# Minibinder design against the ribosomal silencing factor RsfS

The target is the ribosomal silencing factor RsfS from Gammaproteobacteria; the sequence shown may be one domain of it.

Target sequence: MQINYLKEIVIAALEEIKGQNIKILDVTNLTDIADYMIISSGTSHRQVRALANEIVEKCKAAGCPPISVEGEQHGEWVLVDIGAIITHIMLPEVRNFYCLEKLWDNSLLVEIENIS

Starting binder, which serves as the first template: MTEEQRKELEFVLQLLMSKILIRLFEGESEEEVEEEVERVFKEYEDYGDAEEIKEKFLEFVFKKFEQQ

Structure prediction before any mutation:
Amino acid sequence: MQINYLKEIVIAALEEIKGQNIKILDVTNLTDIADYMIISSGTSHRQVRALANEIVEKCKAAGCPPISVEGEQHGEWVLVDIGAIITHIMLPEVRNFYCLEKLWDNSLLVEIENIS
Amino acid sequence: MTEEQRKELEFVLQLLMSKILIRLFEGESEEEVEEEVERVFKEYEDYGDAEEIKEKFLEFVFKKFEQQ
């Protein structure tokens, strides 16, 4: 399975359920563990869960069932781990507070080392 | 710690932070999430001062969760 095909499946799933503010981060220059991180928002707990479920179902149908899915129960933040692609689906307020894009820019290890 | 080890640990910690925060949102206790962190850090025992990094990581994540 080519990684670009899997990426397009995830994006199509997000678009079908009307996920908002889809951000795609190519992380191949940062790590060998994954190729892409995808972040999107759902406006309600139900929509967040629906977005995640659509991704899971489409990836299973393509022969790439997720390694893990975290957060389905409450739907505030769901993480779908497909190995090469890590997808975060979050309520807007959760996404804005944690701002995962900044953590990639600001080094978590530096933030941790500065704790007195 | 080598630069390659640092980059790998950086990604692992960011992913772990996400998973821990999600589990806290779903009502897992601090004790339960600490067990997961312990399990992950066993694989990185040789990366710098792993025990100190782990302790500071937990403090950072719990503080972040409390602030939201």

Every structure and every outcome described here is computed, not measured.

## Round 1: F25N, F57W and Q68F

This round changes binder positions 25 (helix 1), 57 (helix 3) and 68 (the C-terminal loop). Predicted affinity is essentially unchanged, and the template stays as it is. F25 packs on target W77, V94 and Y98, and its backbone hydrogen-bonds to H74; N25 only grazes H74 and Y98. At the other end of the interface, W57 adds target L108 to the I112 contact, and F68 reaches V94 and Y98 as well as F97. Perhaps the aromatic surface gained at 57 and 68 offsets what is lost at 25, but the round cannot separate the three.

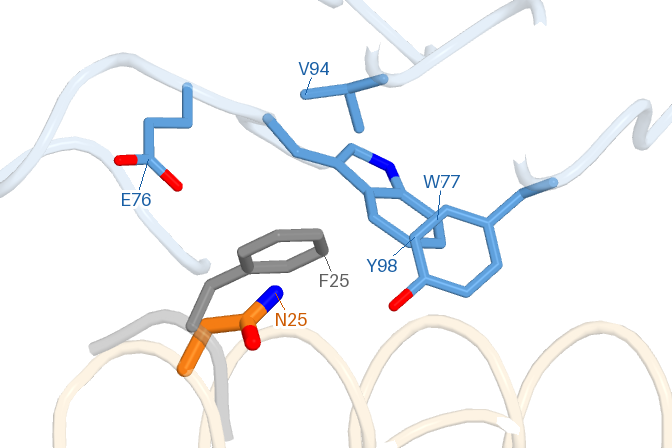
F25N near target E76, W77, V94 and Y98, with the old side chain in gray, the new one in orange and target residues in blue. In every panel, a dashed line is a polar contact in that particular model; the text counts only contacts that most of the models share.

## Round 2: K7V and S18F

Both mutations sit on helix 1 and replace a polar side chain with a nonpolar one. Predicted affinity decreases sharply, so the template is kept. The new side chains do make contacts: V7 packs on target L30, which K7 hardly reaches, and F18 extends from W77 to H88, L100 and L103. Meanwhile the binder's Q14 loses its packing on L103, and F25 loses its backbone hydrogen bond to H74. Forcing a bulky ring into a place held by a small serine may disturb the neighbors, though the contacts alone do not account for so large a drop.

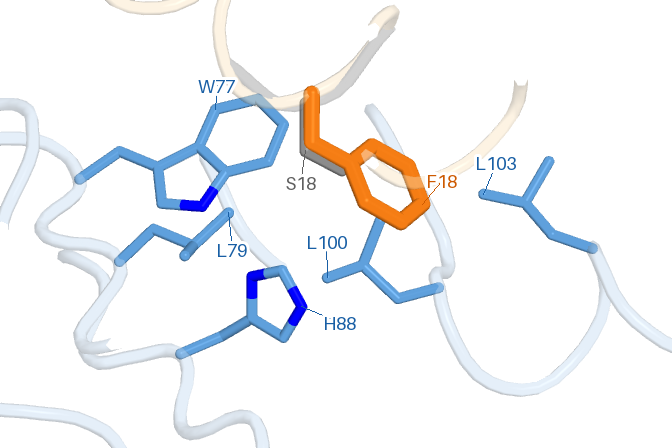
S18F beside target W77, L79, H88, L100 and L103.

## Round 3: E8K and E26Y

Here two glutamates on helix 1 are replaced. Predicted affinity decreases, and the template does not change. K8 packs on target I33, which E8 only brushes. E26 packs on G71, Q73 and H74 and hydrogen-bonds to the backbone of E72, Q73 and H74. Y26 keeps G71 and H74, adds E76, and moves its hydrogen bonds to the backbone of E76 and W77. The likely cost is the acid's set of hydrogen bonds to the 72–74 loop, but E8K changes in the same round and could contribute.

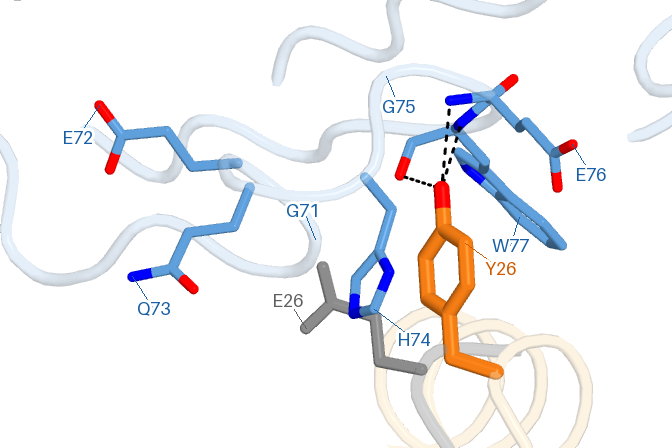
E26Y at the target loop formed by G71, E72, Q73, H74, G75, E76 and W77.

## Round 4: R6E, L21M and R23P

All three mutations fall on helix 1. Predicted affinity decreases, leaving the template in place. R6 packs on target L109 and forms a salt bridge with E113; E6 holds no steady contact. R23 forms a salt bridge with E70, and P23 touches nothing consistently. M21 keeps the packing of L21 on W77 and Y98. The plainest inference is charge: two positive partners for target acids disappear, and one is replaced by a negative side chain.

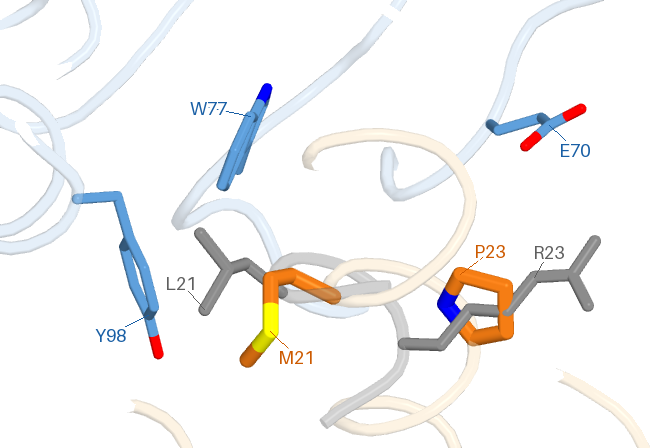
L21M and R23P near target E70, W77 and Y98.

## Round 5: Q14R and F60A

One mutation is on helix 1, the other on helix 3. Predicted affinity decreases, and the template carries on unaltered. R14 keeps Q14's packing on target L103, W104 and L108, and its hydrogen bonds extend from the backbone of L103 to those of W104 and N106. F60 packs on L108, E111, I112 and I115, whereas A60 merely grazes I115. Since position 14 gains contacts while position 60 is nearly emptied, the missing aromatic ring is the likelier cause, although the pair is not tested apart.

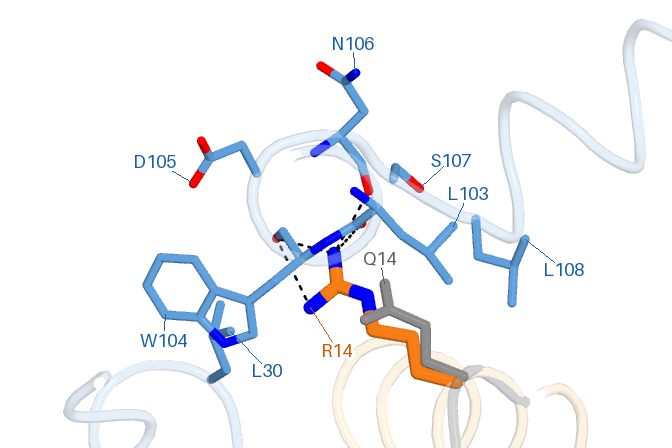
Q14R among target L30, L103, W104, D105, N106, S107 and L108.

## Round 6: I22A and F60L

Helix 1 and helix 3 each receive a smaller nonpolar side chain. Predicted affinity decreases, so the template holds. I22 packs on target E70, W77 and L79; A22 retains only W77. L60 keeps E111 but gives up L108, I112 and I115. Some contacts appear elsewhere, with binder I53 now packing on L109 and I112, yet they do not make up the difference. Both mutations shrink the nonpolar surface, which probably explains the direction of the result but not each one's share.

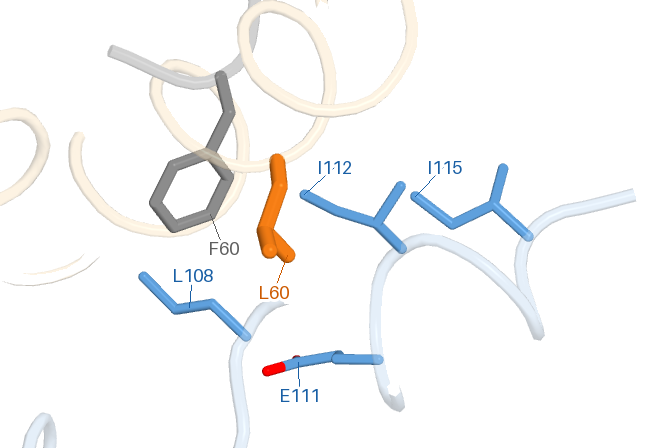
F60L against target L108, E111, I112 and I115.

## Round 7: K7F and S18V

Positions 7 and 18 on helix 1 change together again, this time to phenylalanine and valine. Predicted affinity decreases sharply, and the template is retained. In the template, K7 barely meets target L30 and S18 packs on W77. For the mutant, the prediction settles on no trustworthy placement, so there are no new contacts to compare and no contact-level explanation to offer.

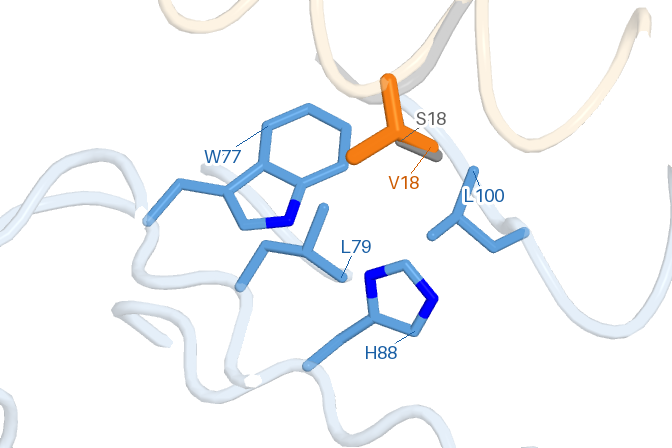
S18V beside target W77, L79, H88 and L100.

## Round 8: E10F, I22L and F57W

This round alters two positions on helix 1 and one on helix 3. Predicted affinity decreases sharply; the template remains the same. E10 hydrogen-bonds to target S107 and to the backbone of L108 and L109, while packing on all three residues. F10 packs on L103 and L109 and makes none of those hydrogen bonds. L22 repeats I22's contacts with E70, W77 and L79, and W57 repeats F57's contact with I112. A nonpolar ring cannot replace the polar role of E10, which is a reasonable suspect, though not an isolated one.

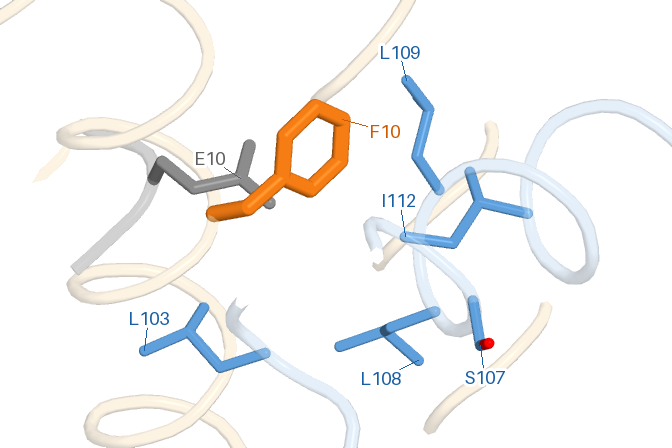
E10F near target L103, S107, L108, L109 and I112.

## Round 9: E10N, L15H and F60Y

Two helix 1 positions and one helix 3 position change here. Predicted affinity increases, and this design becomes the template. N10 keeps the hydrogen bonds to the backbone of target L108 and L109 and still packs on L109, though the bond to S107 is gone. H15 packs on I86 as well as L79. Y60 preserves all of F60's packing on L108, E111, I112 and I115 and adds a hydrogen bond to E111. A shared reading is that each new side chain adds or keeps polar character without abandoning the main packing; which mutation matters most is unknown.

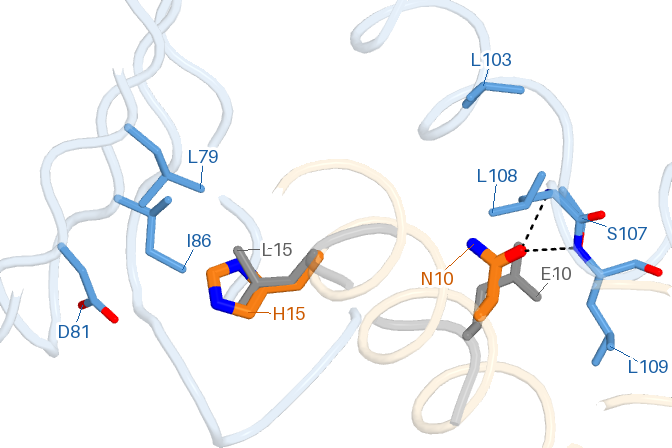
E10N and L15H among target L79, D81, I86, L103, S107, L108 and L109.

## Round 10: K19E, E26L and F57M

The mutations cover two sites on helix 1 and one on helix 3. Predicted affinity decreases sharply, so the template from round 9 stands. K19 lightly touches target E70 and L79, and E19 places a like charge close to E70. L26 packs on E70, G71 and H74 but loses E26's hydrogen bond to the backbone of Q73. M57 scarcely touches I112, on which F57 packs. Repulsion between E19 and E70 is one likely contributor, with the other two changes also possible causes.

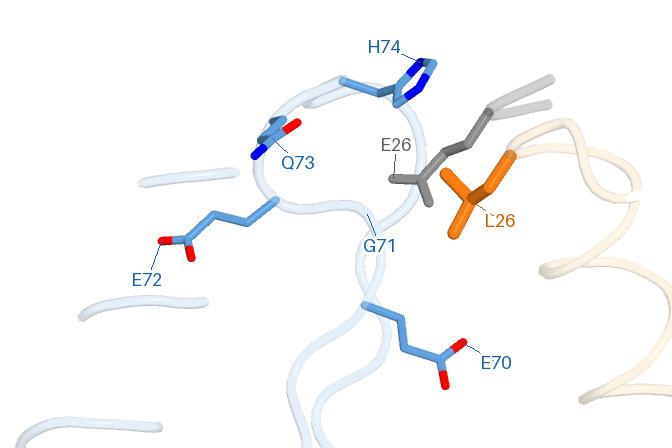
E26L at target E70, G71, E72, Q73 and H74.

## Round 11: R6T and Q14D

Both mutations are on helix 1. Predicted affinity decreases, and the template is unchanged. T6 only skims target N106 and L109, losing R6's salt bridge with E113. D14 forms a hydrogen bond to W104 but gives up Q14's packing on L103 and W104. Binder K56 also loses its hydrogen bond to the backbone of E113. The loss of a positive charge opposite E113 fits the result, as it does for R6E, but Q14D may share the blame.

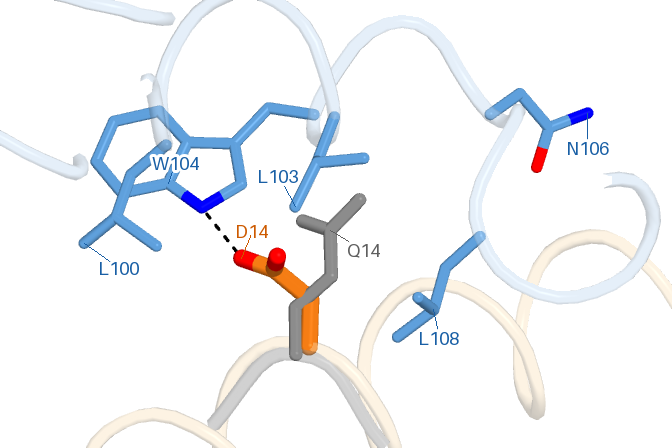
Q14D near target L100, L103, W104, N106 and L108.

## Round 12: F11Y and R23K

Two more helix 1 positions change, both to related side chains. Predicted affinity barely moves, and the template stays. F11 packs on target V27, T31 and I33; Y11 keeps T31 and I33 and trades V27 for W104. K23 lacks R23's salt bridge with E70, but the binder's K19 forms one instead. The result is plausible because an aromatic ring remains at 11 and E70 still has a positive partner.

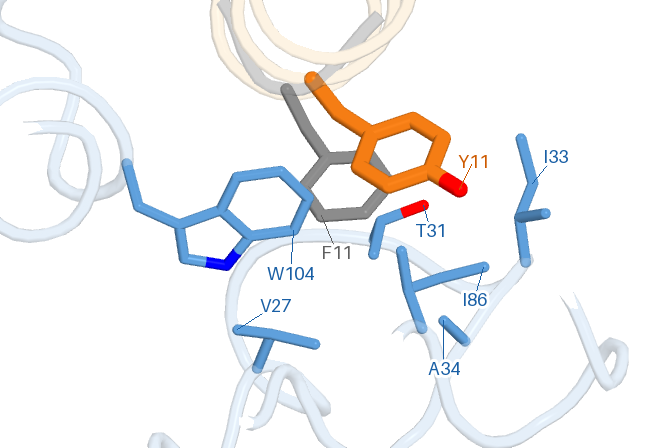
F11Y among target V27, T31, I33, A34, I86 and W104.

## Round 13: Q14K and K19R

Again the mutations lie on helix 1. There is no clear change in predicted affinity, and neither mutation is carried forward. K14 packs on target L103, W104 and L108 and hydrogen-bonds to the backbone of L103, while binder M17 loses its contact with L108. R19 touches E70 and L79 as lightly as K19 does. Keeping the positive charge at 19 may explain why that site is undisturbed; the extra contacts at 14 bring no visible gain.

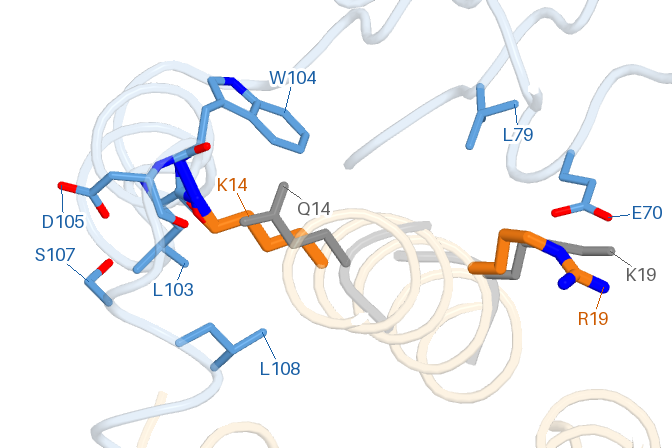
Q14K and K19R near target E70, L79, L103, W104, D105, S107 and L108.

## Round 14: E8A and K56R

One mutation is on helix 1 and the other on helix 3. Predicted affinity is about the same, and the template remains as it was. A8 grazes target L30 just as E8 does. R56 still packs on I112 and hydrogen-bonds to the backbone of E113 and I115, though it loses K56's packing on I115. Lysine and arginine are both long and positively charged, which probably makes this exchange mild.

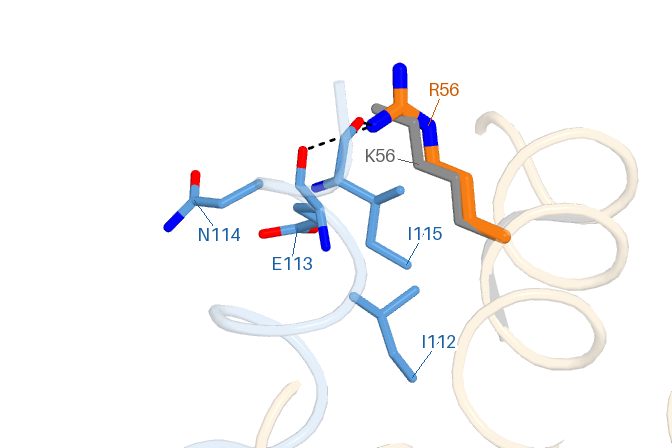
K56R at target I112, E113, N114 and I115.

## Round 15: Q14L and E35K

The first mutation is on helix 1, the second on helix 2. Predicted affinity increases, and the new design becomes the template. Q14 packs on target L103 and W104; L14 packs on L100, L103, W104 and L108. Position 35 has no steady target contact before or after. The contacts therefore point to the nonpolar leucine meeting a largely nonpolar patch, although an indirect effect of K35 cannot be excluded.

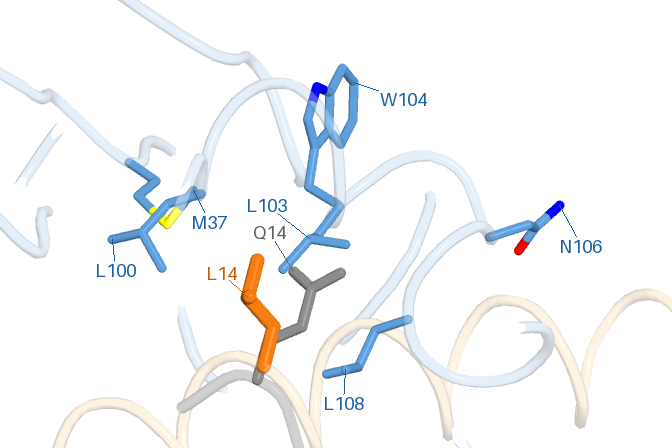
Q14L among target M37, L100, L103, W104, N106 and L108.

## Round 16: I22M, E26Q and F57E

These mutations touch helix 1 twice and helix 3 once. Predicted affinity decreases sharply, so the round 15 design remains the template. M22 still packs on target E70, W77 and L79. Q26 only brushes G71, H74 and W77, without E26's hydrogen bonds to the backbone of E72 and Q73. E57 loses the packing on I112. The whole binder shifts, and R6 and L9 leave L109, with R6 also losing E113. A charged side chain suits nonpolar I112 poorly, but the shift blurs any single cause.

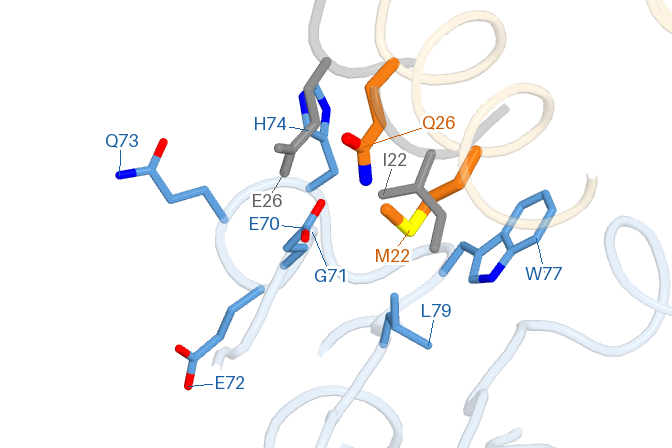
I22M and E26Q near target E70, G71, E72, Q73, H74, W77 and L79.

## Round 17: L9S, F11Q and F57I

Three nonpolar positions change, two on helix 1 and one on helix 3. Predicted affinity decreases sharply, and the template is kept. In that template, L9 packs on target L109, F11 on V27, T31, I33 and M37, and F57 on I112. No dependable placement emerges for the mutant, so its contacts cannot be read. Losing nonpolar character at 9 and 11 is a plausible cause, not an isolated one.

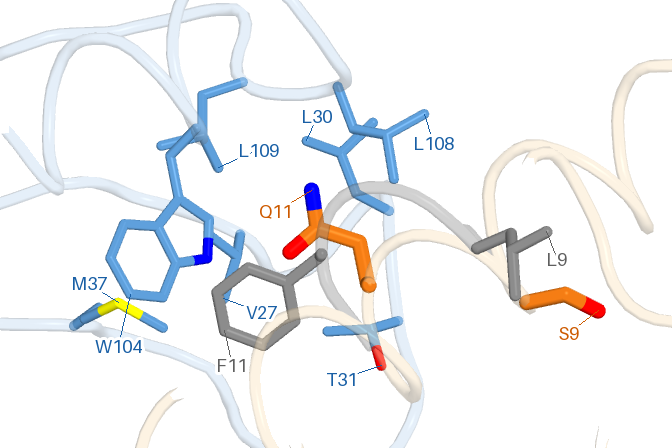
L9S and F11Q near target V27, L30, T31, M37, W104, L108 and L109.

## The final design

The best design is the template from round 15, carrying E10N, Q14L, L15H, E35K and F60Y. Its predicted affinity is much higher than that of the starting binder.

Final binder: MTEEQRKELNFVLLHLMSKILIRLFEGESEEEVEKEVERVFKEYEDYGDAEEIKEKFLEYVFKKFEQQ

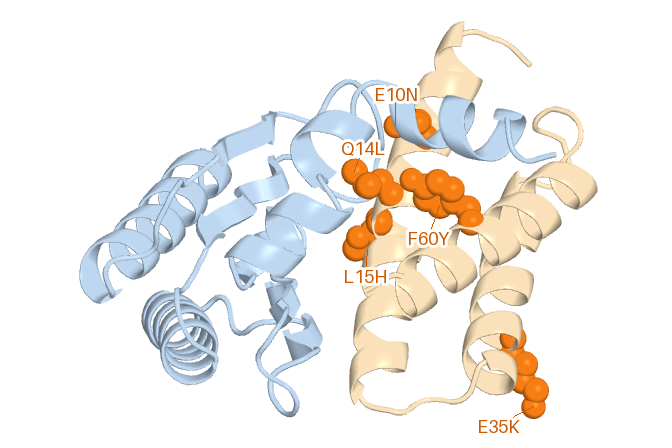
The whole final complex, with the target in pale blue, the binder in pale orange and the side chains that differ from the start as orange spheres.

## What this target wants from a binder

The predictions favor a helix 1 with a nonpolar face and polar residues at particular points. L9, F11, L14, L21 and I22 cover target surfaces that include L109, V27, I33, L103, W104, W77 and L79. Position 11 tolerates tyrosine, while glutamine appears only in a failed prediction. At 14, leucine accompanies a gain, lysine is neutral, and arginine and aspartate appear in weaker designs. Every replacement tried at 22 coincides with a loss, even when its contacts survive, so isoleucine is the safer choice.

Charge matters at the edges. A positive residue at 6 faces E113, and one at 23 or 19 can serve E70; acids there are best avoided. Position 10 favors a side chain that can hydrogen-bond to the backbone of L108 and L109, as asparagine does. Glutamate at 26 is worth keeping for the E72–Q73 backbone, since tyrosine, leucine and glutamine all accompany losses. Serine at 18 is also prudent, though its larger replacements were only tried alongside changes at 7.

On helix 3, position 60 wants a large aromatic side chain against L108, I112 and I115, with tyrosine also reaching E111; alanine and leucine leave too little contact. Phenylalanine at 57 is a sensible default, because tryptophan gives mixed results and the other replacements appear only in much weaker designs. A long, positive residue suits 56. Most of these mutations were tested in combination, so these preferences are best treated as starting assumptions to test one at a time.